The binder covers a largely helical surface of ADP-ribosyl cyclase/cyclic ADP-ribose hydrolase from Linum tenue. One part is an aspartate-rich stretch running into a serine-containing loop, and the other is a helix bearing aromatic, aliphatic and basic side chains.

Target sequence, possibly a single domain: MLSIVVLSGGYASSEYCLDELVKIMNCRKENGHRVFPVYYKVSPDDDVADPASSGVYKADLDRHKRRHSYDRVATWIHALRSISHISGWVVTDHT

Starting antibody Fv: VH: EVQLLESGGGLVQPGGSLRLSCAASGFSLSNKPITWVRQAPGKGLEWVSSIRGSRGRTYYADSVKGRFTISRDNSKNTLYLQMNSLRAEDTAVYYCAKLIVYDSDGYYRPLWGRGTLVTVSS VL: DIQMTQSPSSLSASVGDRVTITCRASQSVVDELNWYQQKPGKAPKLLIYAANQRASGVPSRFSGSGSGTDFTLTISSLQPEDFATYYCQQYLSNYLTFGQGTKLEIK

Co-folded model of the target and the binder:
Amino acid sequence: MLSIVVLSGGYASSEYCLDELVKIMNCRKENGHRVFPVYYKVSPDDDVADPASSGVYKADLDRHKRRHSYDRVATWIHALRSISHISGWVVTDHT
Amino acid sequence: EVQLLESGGGLVQPGGSLRLSCAASGFSLSNKPITWVRQAPGKGLEWVSSIRGSRGRTYYADSVKGRFTISRDNSKNTLYLQMNSLRAEDTAVYYCAKLIVYDSDGYYRPLWGRGTLVTVSS
Amino acid sequence: DIQMTQSPSSLSASVGDRVTITCRASQSVVDELNWYQQKPGKAPKLLIYAANQRASGVPSRFSGSGSGTDFTLTISSLQPEDFATYYCQQYLSNYLTFGQGTKLEIK
Repeated sequence: MLSIVVLSGGYASSEYCLDELVKIMNCRKENGHRVFPVYYKVSPDDDVADPASSGVYKADLDRHKRRHSYDRVATWIHALRSISHISGWVVTDHT
Repeated sequence: EVQLLESGGGLVQPGGSLRLSCAASGFSLSNKPITWVRQAPGKGLEWVSSIRGSRGRTYYADSVKGRFTISRDNSKNTLYLQMNSLRAEDTAVYYCAKLIVYDSDGYYRPLWGRGTLVTVSS
Repeated sequence: DIQMTQSPSSLSASVGDRVTITCRASQSVVDELNWYQQKPGKAPKLLIYAANQRASGVPSRFSGSGSGTDFTLTISSLQPEDFATYYCQQYLSNYLTFGQGTKLEIK
């Protein structure tokens, strides 16, 4: 059982994608579900691990904070942070 | 051996400056969160500052913002805390800590230094 | 900032007692909560991470529970080496915060 998650610059714009990520990361925590991230032109250590402070996801998360409860946005930030320390394929402009 | 070693503590007068160093060995500081935490004598733990990511974004507690500057020199694998405009309430043991990190096998393995004492007194 | 409030501030207990320490966050931290043990003159030692995950080498008498805003550290049968100060700490925010600490003393 393996989920491949492509984290693109637009990933955090979709509440649907973020909810799916939460489900995937809960399955990993609870059942040992395998996750393989692809960091597509985003930095795992900067953009994904620190998504609300700066970088490619900040604007989307700021919009979500205005439209959704604190708890829901906190859960999304937690899911992004959790996947960020899983080794995967990092695709850059130079790859 | 993986370790963090703080240095640069000492006695300084109010309004003075001091630079703390934290030398890392056995791992790279270059893109992982690294943190200063302090503890005043007989008091609890207080987060001071963090630096994180390859872009080196910095975060400060309100009590030190504008007075303290965290930085990192990747070529020396060393974290710094520049402390200016020191006050008596800055007196504490200062710890360098790696609080949000997993090892390559996925185990959560935080690391604390031994601390360095800063005393701000007339 | 997310404020962390521990309860009690101190307690006295005997070897063999069950001890419960609580931690309350002012906003949800999901499960991004650590528990530390600190003995005098020493750096803090991690006991529990992610609210309920025991760190490597920590005895099974230590357990953590809770999520969101309310968290508990339990020591099921207190040992002489467990007399220390305990801190909770959230790491959901980049502005990390600690509880004020709970001092556990021998009765």

Numbering is sequential along each chain. Binder residues carry the label VH or VL, and unlabelled residues belong to the target. All structures are computed, and every outcome is a prediction drawn from a modelled interface, not a measurement.

## Variant 1: VH 57 and VL 32

VH p.Arg57Ser with VL p.Glu32Asp ranks level with the start, which remains the running best. VH Ser57 gives up the arginine's packing against Ser53 and Ser54. The shorter VL Asp32 still hydrogen-bonds to His78 but no longer rests against it. Neither packing interaction seems essential.

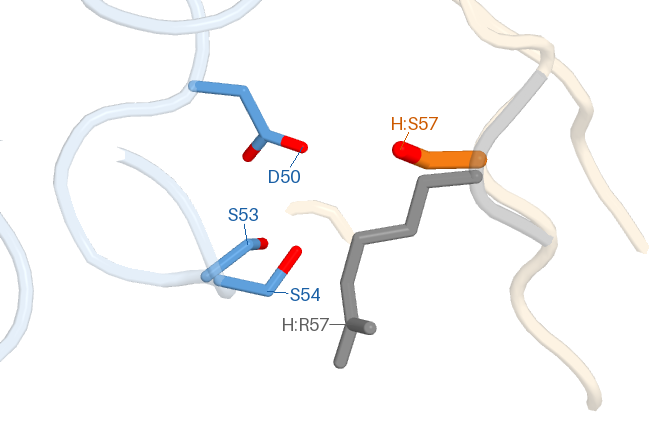
VH p.Arg57Ser beside Asp50, Ser53 and Ser54, with the old side chain gray, the new one orange and target residues blue. Only one of the repeated predictions is pictured each time, with dashes for its possible hydrogen bonds; the text follows the consensus of the predictions, so the two can differ.

## Variant 2: VH 57 and 110

VH p.Arg57Thr with VH p.Pro110Phe outperforms the start in silico and becomes the running best. VH Thr57 only grazes the target, and VH 110 makes no lasting contact before or after. VL Ser28 gains packing against Asp71, while VH Arg52 loses its hydrogen bond to the Ala49 backbone. These contacts do not readily explain the gain.

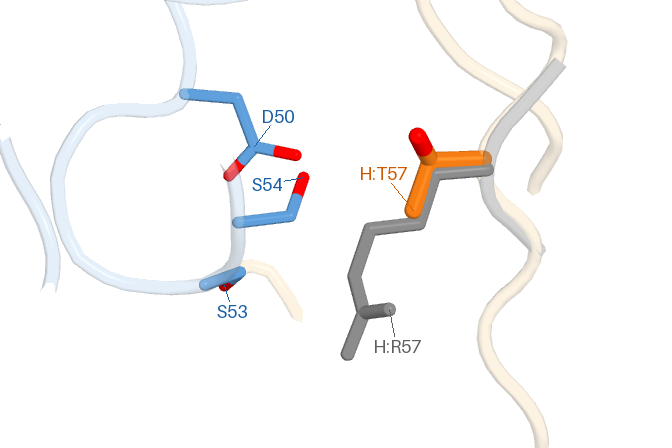
VH p.Arg57Thr near Asp50, Ser53 and Ser54.

## Variant 3: VH 54 and VL 32

VH p.Ser54Ala with VL p.Glu32Leu gives a predicted loss and is dropped. VH Ala54 keeps a backbone hydrogen bond to Asp46 but loses those to Asp45. VL Leu32 still lies against His78, without the glutamate's hydrogen bond there or its salt bridge to Arg81. Removing polar partners from these residues is the likely cost.

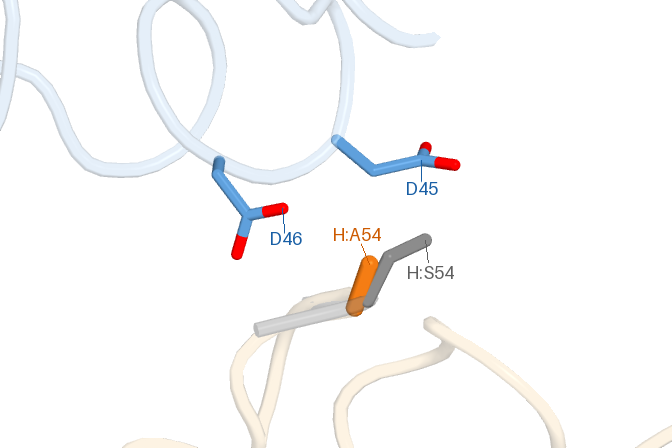
VH p.Ser54Ala beside Asp45 and Asp46.

## Variant 4: VH 53 and 55, VL 92

Together, VH p.Gly53Ser, VH p.Arg55Pro and VL p.Leu92Ile rank far worse than the running best. No reliable binding mode emerges. Proline can supply neither the backbone NH nor the charge suited to VH Arg55's partners, Asp46 and Asp47. Branching at VL 92 might also disturb packing against Ala74 and His78.

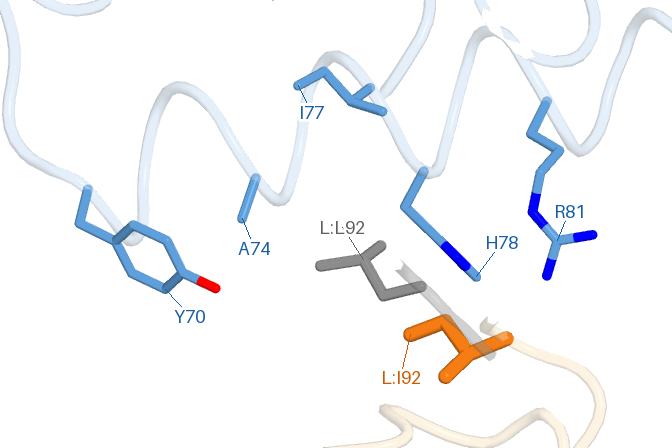
VL p.Leu92Ile among Ala74, Ile77, His78 and Arg81.

## Variant 5: VH 52 and 102

VH p.Arg52Asp with VH p.Tyr102Ala brings a large predicted loss and is discarded. The complex cannot be modelled with confidence. VH Arg52 sits near the like-charged Arg81, but an aspartate there may be repelled by the neighbouring acidic stretch. The alanine also removes a ring that lies against Arg81 and His85.

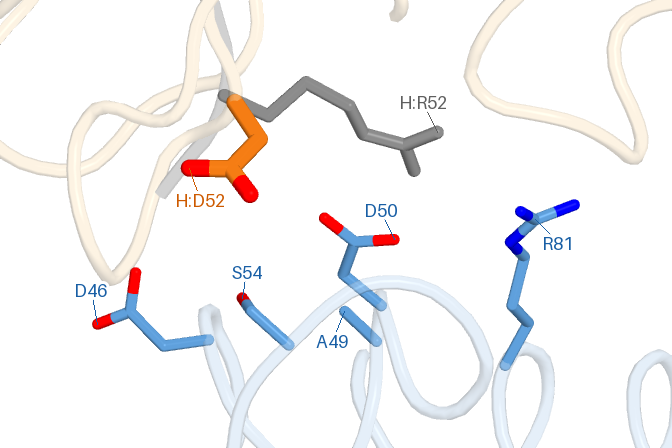
VH p.Arg52Asp overlaid on the earlier pose, near Asp46, Asp50 and Arg81.

## Variant 6: VH 102 and VL 32

VH p.Tyr102Asn with VL p.Glu32Lys greatly underperforms the running best in silico. The binder's placement is uncertain. A lysine would face Arg81 with like charge where VL Glu32 forms a salt bridge, a plausible penalty that cannot be separated from removing the VH tyrosine.

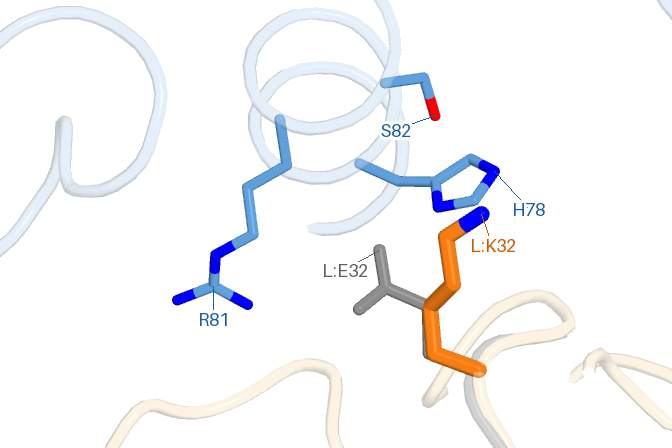
VL p.Glu32Lys overlaid on the earlier pose, near His78, Arg81 and Ser82.

## Variant 7: VH 31 and VL 92

VH p.Asn31Gly with VL p.Leu92Phe ranks better, and both replacements enter the running best. VL Phe92 packs against Ala74 and Ile77, where leucine meets Ala74 and His78, and keeps the backbone hydrogen bond to Arg81. VH Gly31 largely relinquishes Asp45. The aromatic ring may suit this nonpolar patch, although neither replacement is tested alone.

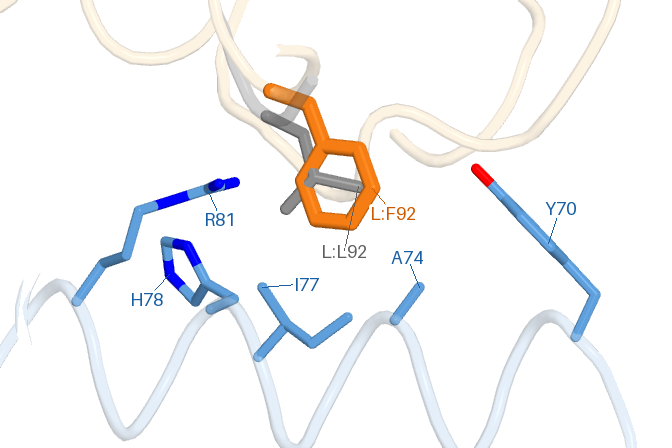
VL p.Leu92Phe among Ala74, Ile77, His78 and Arg81.

## Variant 8: VH 104 and VL 92

VH p.Ser104Ile with VL p.Phe92Glu ranks far worse and is rejected. No dependable complex is predicted. The glutamate would bring charge against Ala74 and Ile77, while the isoleucine lacks the hydroxyl with which VH Ser104 bonds to the His85 backbone. Either could contribute.

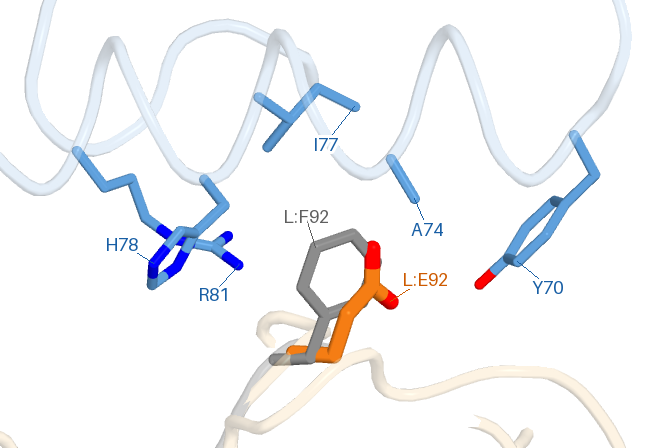
VL p.Phe92Glu overlaid on the earlier pose, near Ala74, Ile77 and Arg81.

## Variant 9: VH 59 and VL 94

With VH p.Tyr59Glu and VL p.Asn94Asp, the design underperforms the running best in silico. VH Glu59 loses the tyrosine's hydrogen bonds to Asp50 and Ser53. VL Asp94 bonds to Ser53 but sets a negative charge beside Asp50, the asparagine's partner. New salt bridges from VH Arg52 and VH Arg55 apparently fail to compensate.

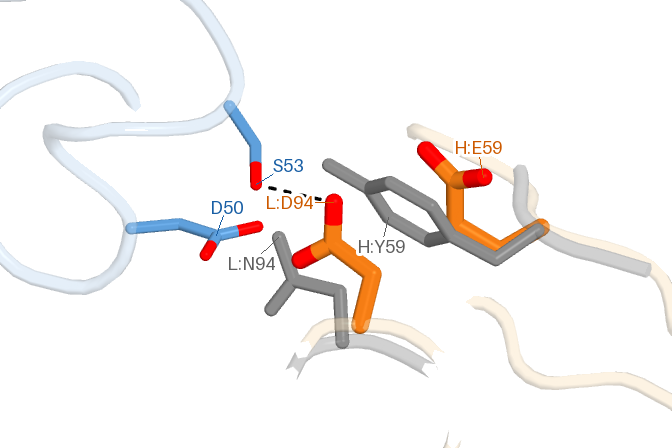
VL p.Asn94Asp and VH p.Tyr59Glu beside Asp50 and Ser53.

## Variant 10: VL 28 and 30

VL p.Ser28Thr and VL p.Val30Leu produce a large predicted loss, and neither is kept. Both positions retain their packing partners, but the backbone hydrogen bond from VL 28 to Tyr70 disappears, as does the contact between VL Phe92 and Ile77. A shifted fit along the helix may explain part of the loss.

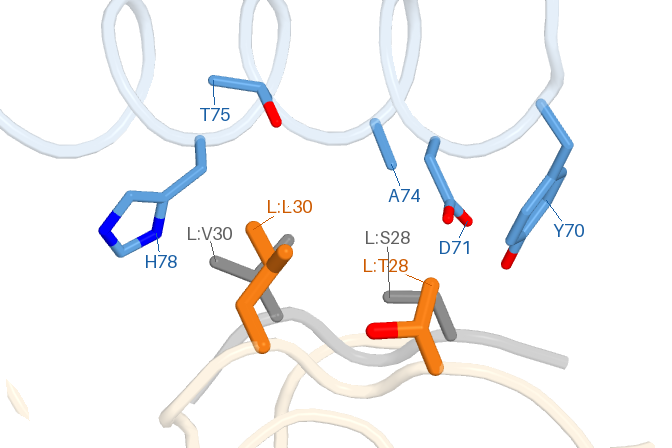
VL p.Val30Leu and VL p.Ser28Thr against Tyr70, Ala74 and His78.

## Variant 11: VL 30 and 31

VL p.Val30Met with VL p.Asp31Ser leaves the ranking essentially unchanged, so the running best stands. Methionine adds Thr75 to the valine's partners, Ala74 and His78, suggesting room for a longer, flexible side chain. VL Ser31 forfeits the salt bridge to Lys29, and the effects may cancel.

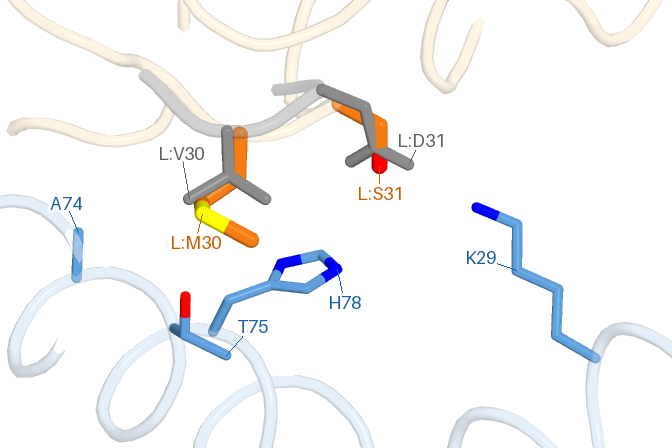
VL p.Val30Met and VL p.Asp31Ser near Lys29, Ala74, Thr75 and His78.

## Variant 12: VH 52, 55 and 56

The combination of VH p.Arg52Met, VH p.Arg55Met and VH p.Gly56Glu ranks far worse and is set aside. Its binding mode is unresolved. The loop loses two positive charges, including the partner of Asp47, and gains a negative one near Asp46, probably a poor match for this acidic surface.

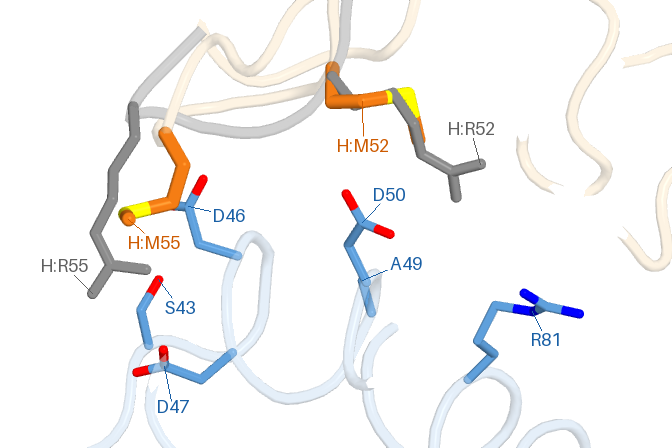
VH p.Arg55Met and VH p.Arg52Met overlaid on the earlier pose, near Asp46, Asp47 and Asp50.

## Variant 13: VH 52 and VL 94

VH p.Arg52Gly with VL p.Asn94Gln is a predicted loss against the running best. VL Gln94 keeps the hydrogen bond to Asp50 and adds packing, while VH Gly52 sheds only glancing contacts. The contacts explain little, though the arginine's charge might help at a distance.

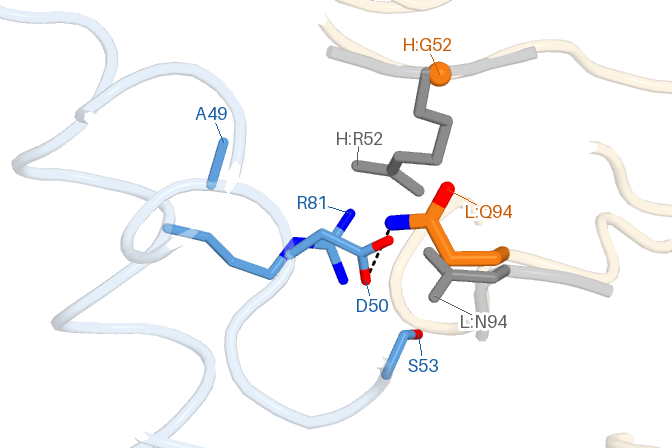
VL p.Asn94Gln and VH p.Arg52Gly near Ala49, Asp50, Ser53 and Arg81.

## Variant 14: VH 54 and 104

VH p.Ser54Phe with VH p.Ser104Pro ranks about the same and is not adopted. VH Phe54 exchanges a hydrogen bond to Asp45 for packing and retains the backbone bond to Asp46. VH Pro104 loses touch with His85 and Ile86. Added contacts from VH Arg52 and VH Arg55 may offset this.

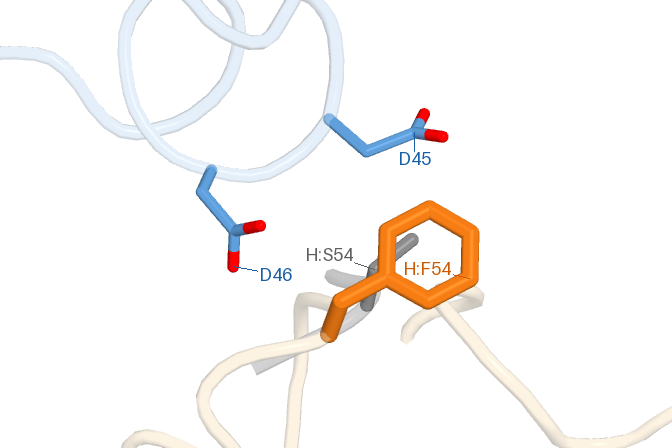
VH p.Ser54Phe beside Asp45 and Asp46.

## Variant 15: VH 57 and VL 92

For VH p.Thr57Asn with VL p.Phe92Asp, the predicted loss is large, and the running best holds. No trustworthy placement is found. Since VH Thr57 only brushes the target, the likelier cause is exchanging a ring for a carboxylate beside Ala74 and Ile77, as in variant 8.

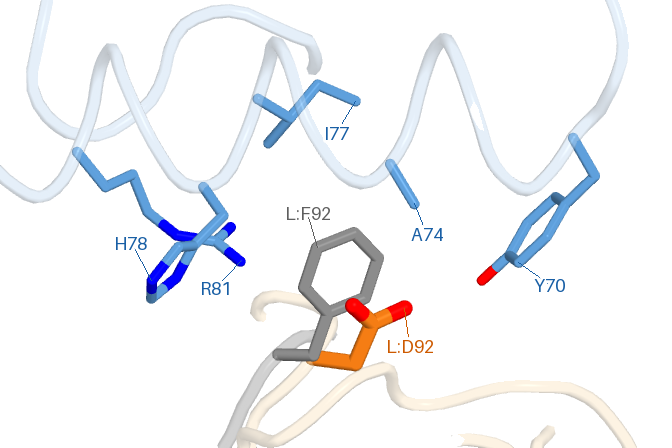
VL p.Phe92Asp overlaid on the earlier pose, near Ala74, Ile77 and Arg81.

## Variant 16: VH 102 and 109, VL 94

VH p.Tyr102Asp, VH p.Arg109Tyr and VL p.Asn94Ser yield a predicted gain and a new running best. VL Ser94 hydrogen-bonds to Ser53 as well as Asp50. VH Asp102 scarcely reaches His85, but VH Val101 now packs there, and VH 109 still has no stable contact. Credit cannot be apportioned, but the tyrosine is dispensable here, which points toward the charge reversals as the trouble in variants 5 and 6.

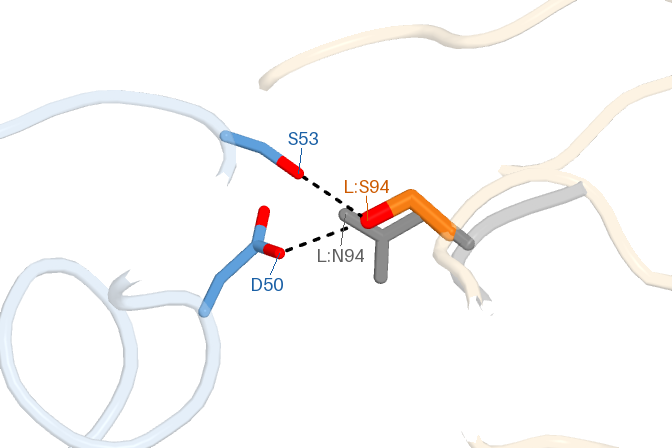
VL p.Asn94Ser beside Asp50 and Ser53.

## Variant 17: VH 31 and 59

VH p.Gly31Ser with VH p.Tyr59Gly ranks worse and is not retained. VH Ser31 and VH Lys32 gain contacts with Asp45, although VH Ser54 loses its bond there. Removing the tyrosine ends its packing against Ser53, and Asp50 loses hydrogen bonds from both VH 59 and VL Ser94. These losses probably outweigh the gains.

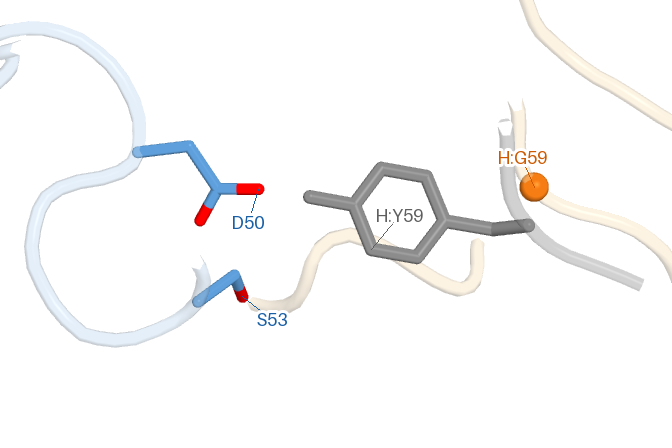
VH p.Tyr59Gly beside Asp50 and Ser53.

## What the target asks of a binder

Variant 16 is the overall best and ranks far better than the start. It carries p.Asn31Gly, p.Arg57Thr, p.Tyr102Asp, p.Arg109Tyr and p.Pro110Phe in VH, with p.Leu92Phe and p.Asn94Ser in VL.

Final sequence: VH: EVQLLESGGGLVQPGGSLRLSCAASGFSLSGKPITWVRQAPGKGLEWVSSIRGSRGTTYYADSVKGRFTISRDNSKNTLYLQMNSLRAEDTAVYYCAKLIVDDSDGYYYFLWGRGTLVTVSS VL: DIQMTQSPSSLSASVGDRVTITCRASQSVVDELNWYQQKPGKAPKLLIYAANQRASGVPSRFSGSGSGTDFTLTISSLQPEDFATYYCQQYFSSYLTFGQGTKLEIK

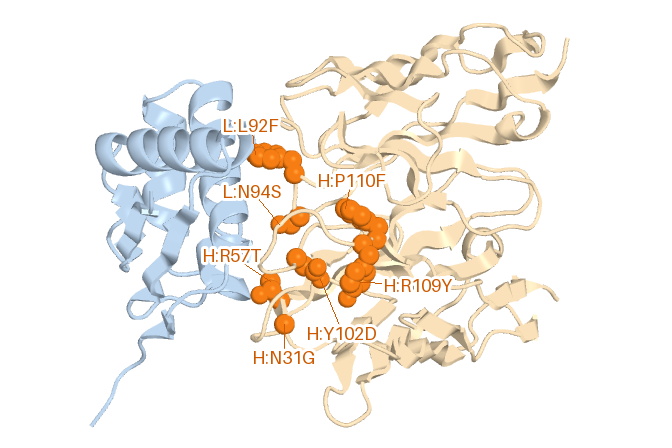
The final complex, with the target pale blue, the binder pale orange and side chains that differ from the start as orange spheres.

Because the replacements come in groups, preferences at single positions are inferences. Facing Asp45, Asp46, Asp47 and Asp50, the predictions favor positive charge and hydrogen-bond donors: arginines at VH 52 and 55, tyrosine at VH 59 and a small, neutral polar residue at VL 94. VH 54 bonds to Asp46 through its backbone and appears to accept serine or phenylalanine.

Along the helix, they favor phenylalanine at VL 92 against Ala74 and Ile77, valine or methionine at VL 30, and serine at VL 28 beside Tyr70. An acidic residue at VL 32 complements His78 and Arg81, and VH Val101 covers His85.

The predictions argue against acidic residues at VL 92, VL 94, VH 52 or VH 59, against lysine at VL 32, and against removing the arginines at VH 52 and 55.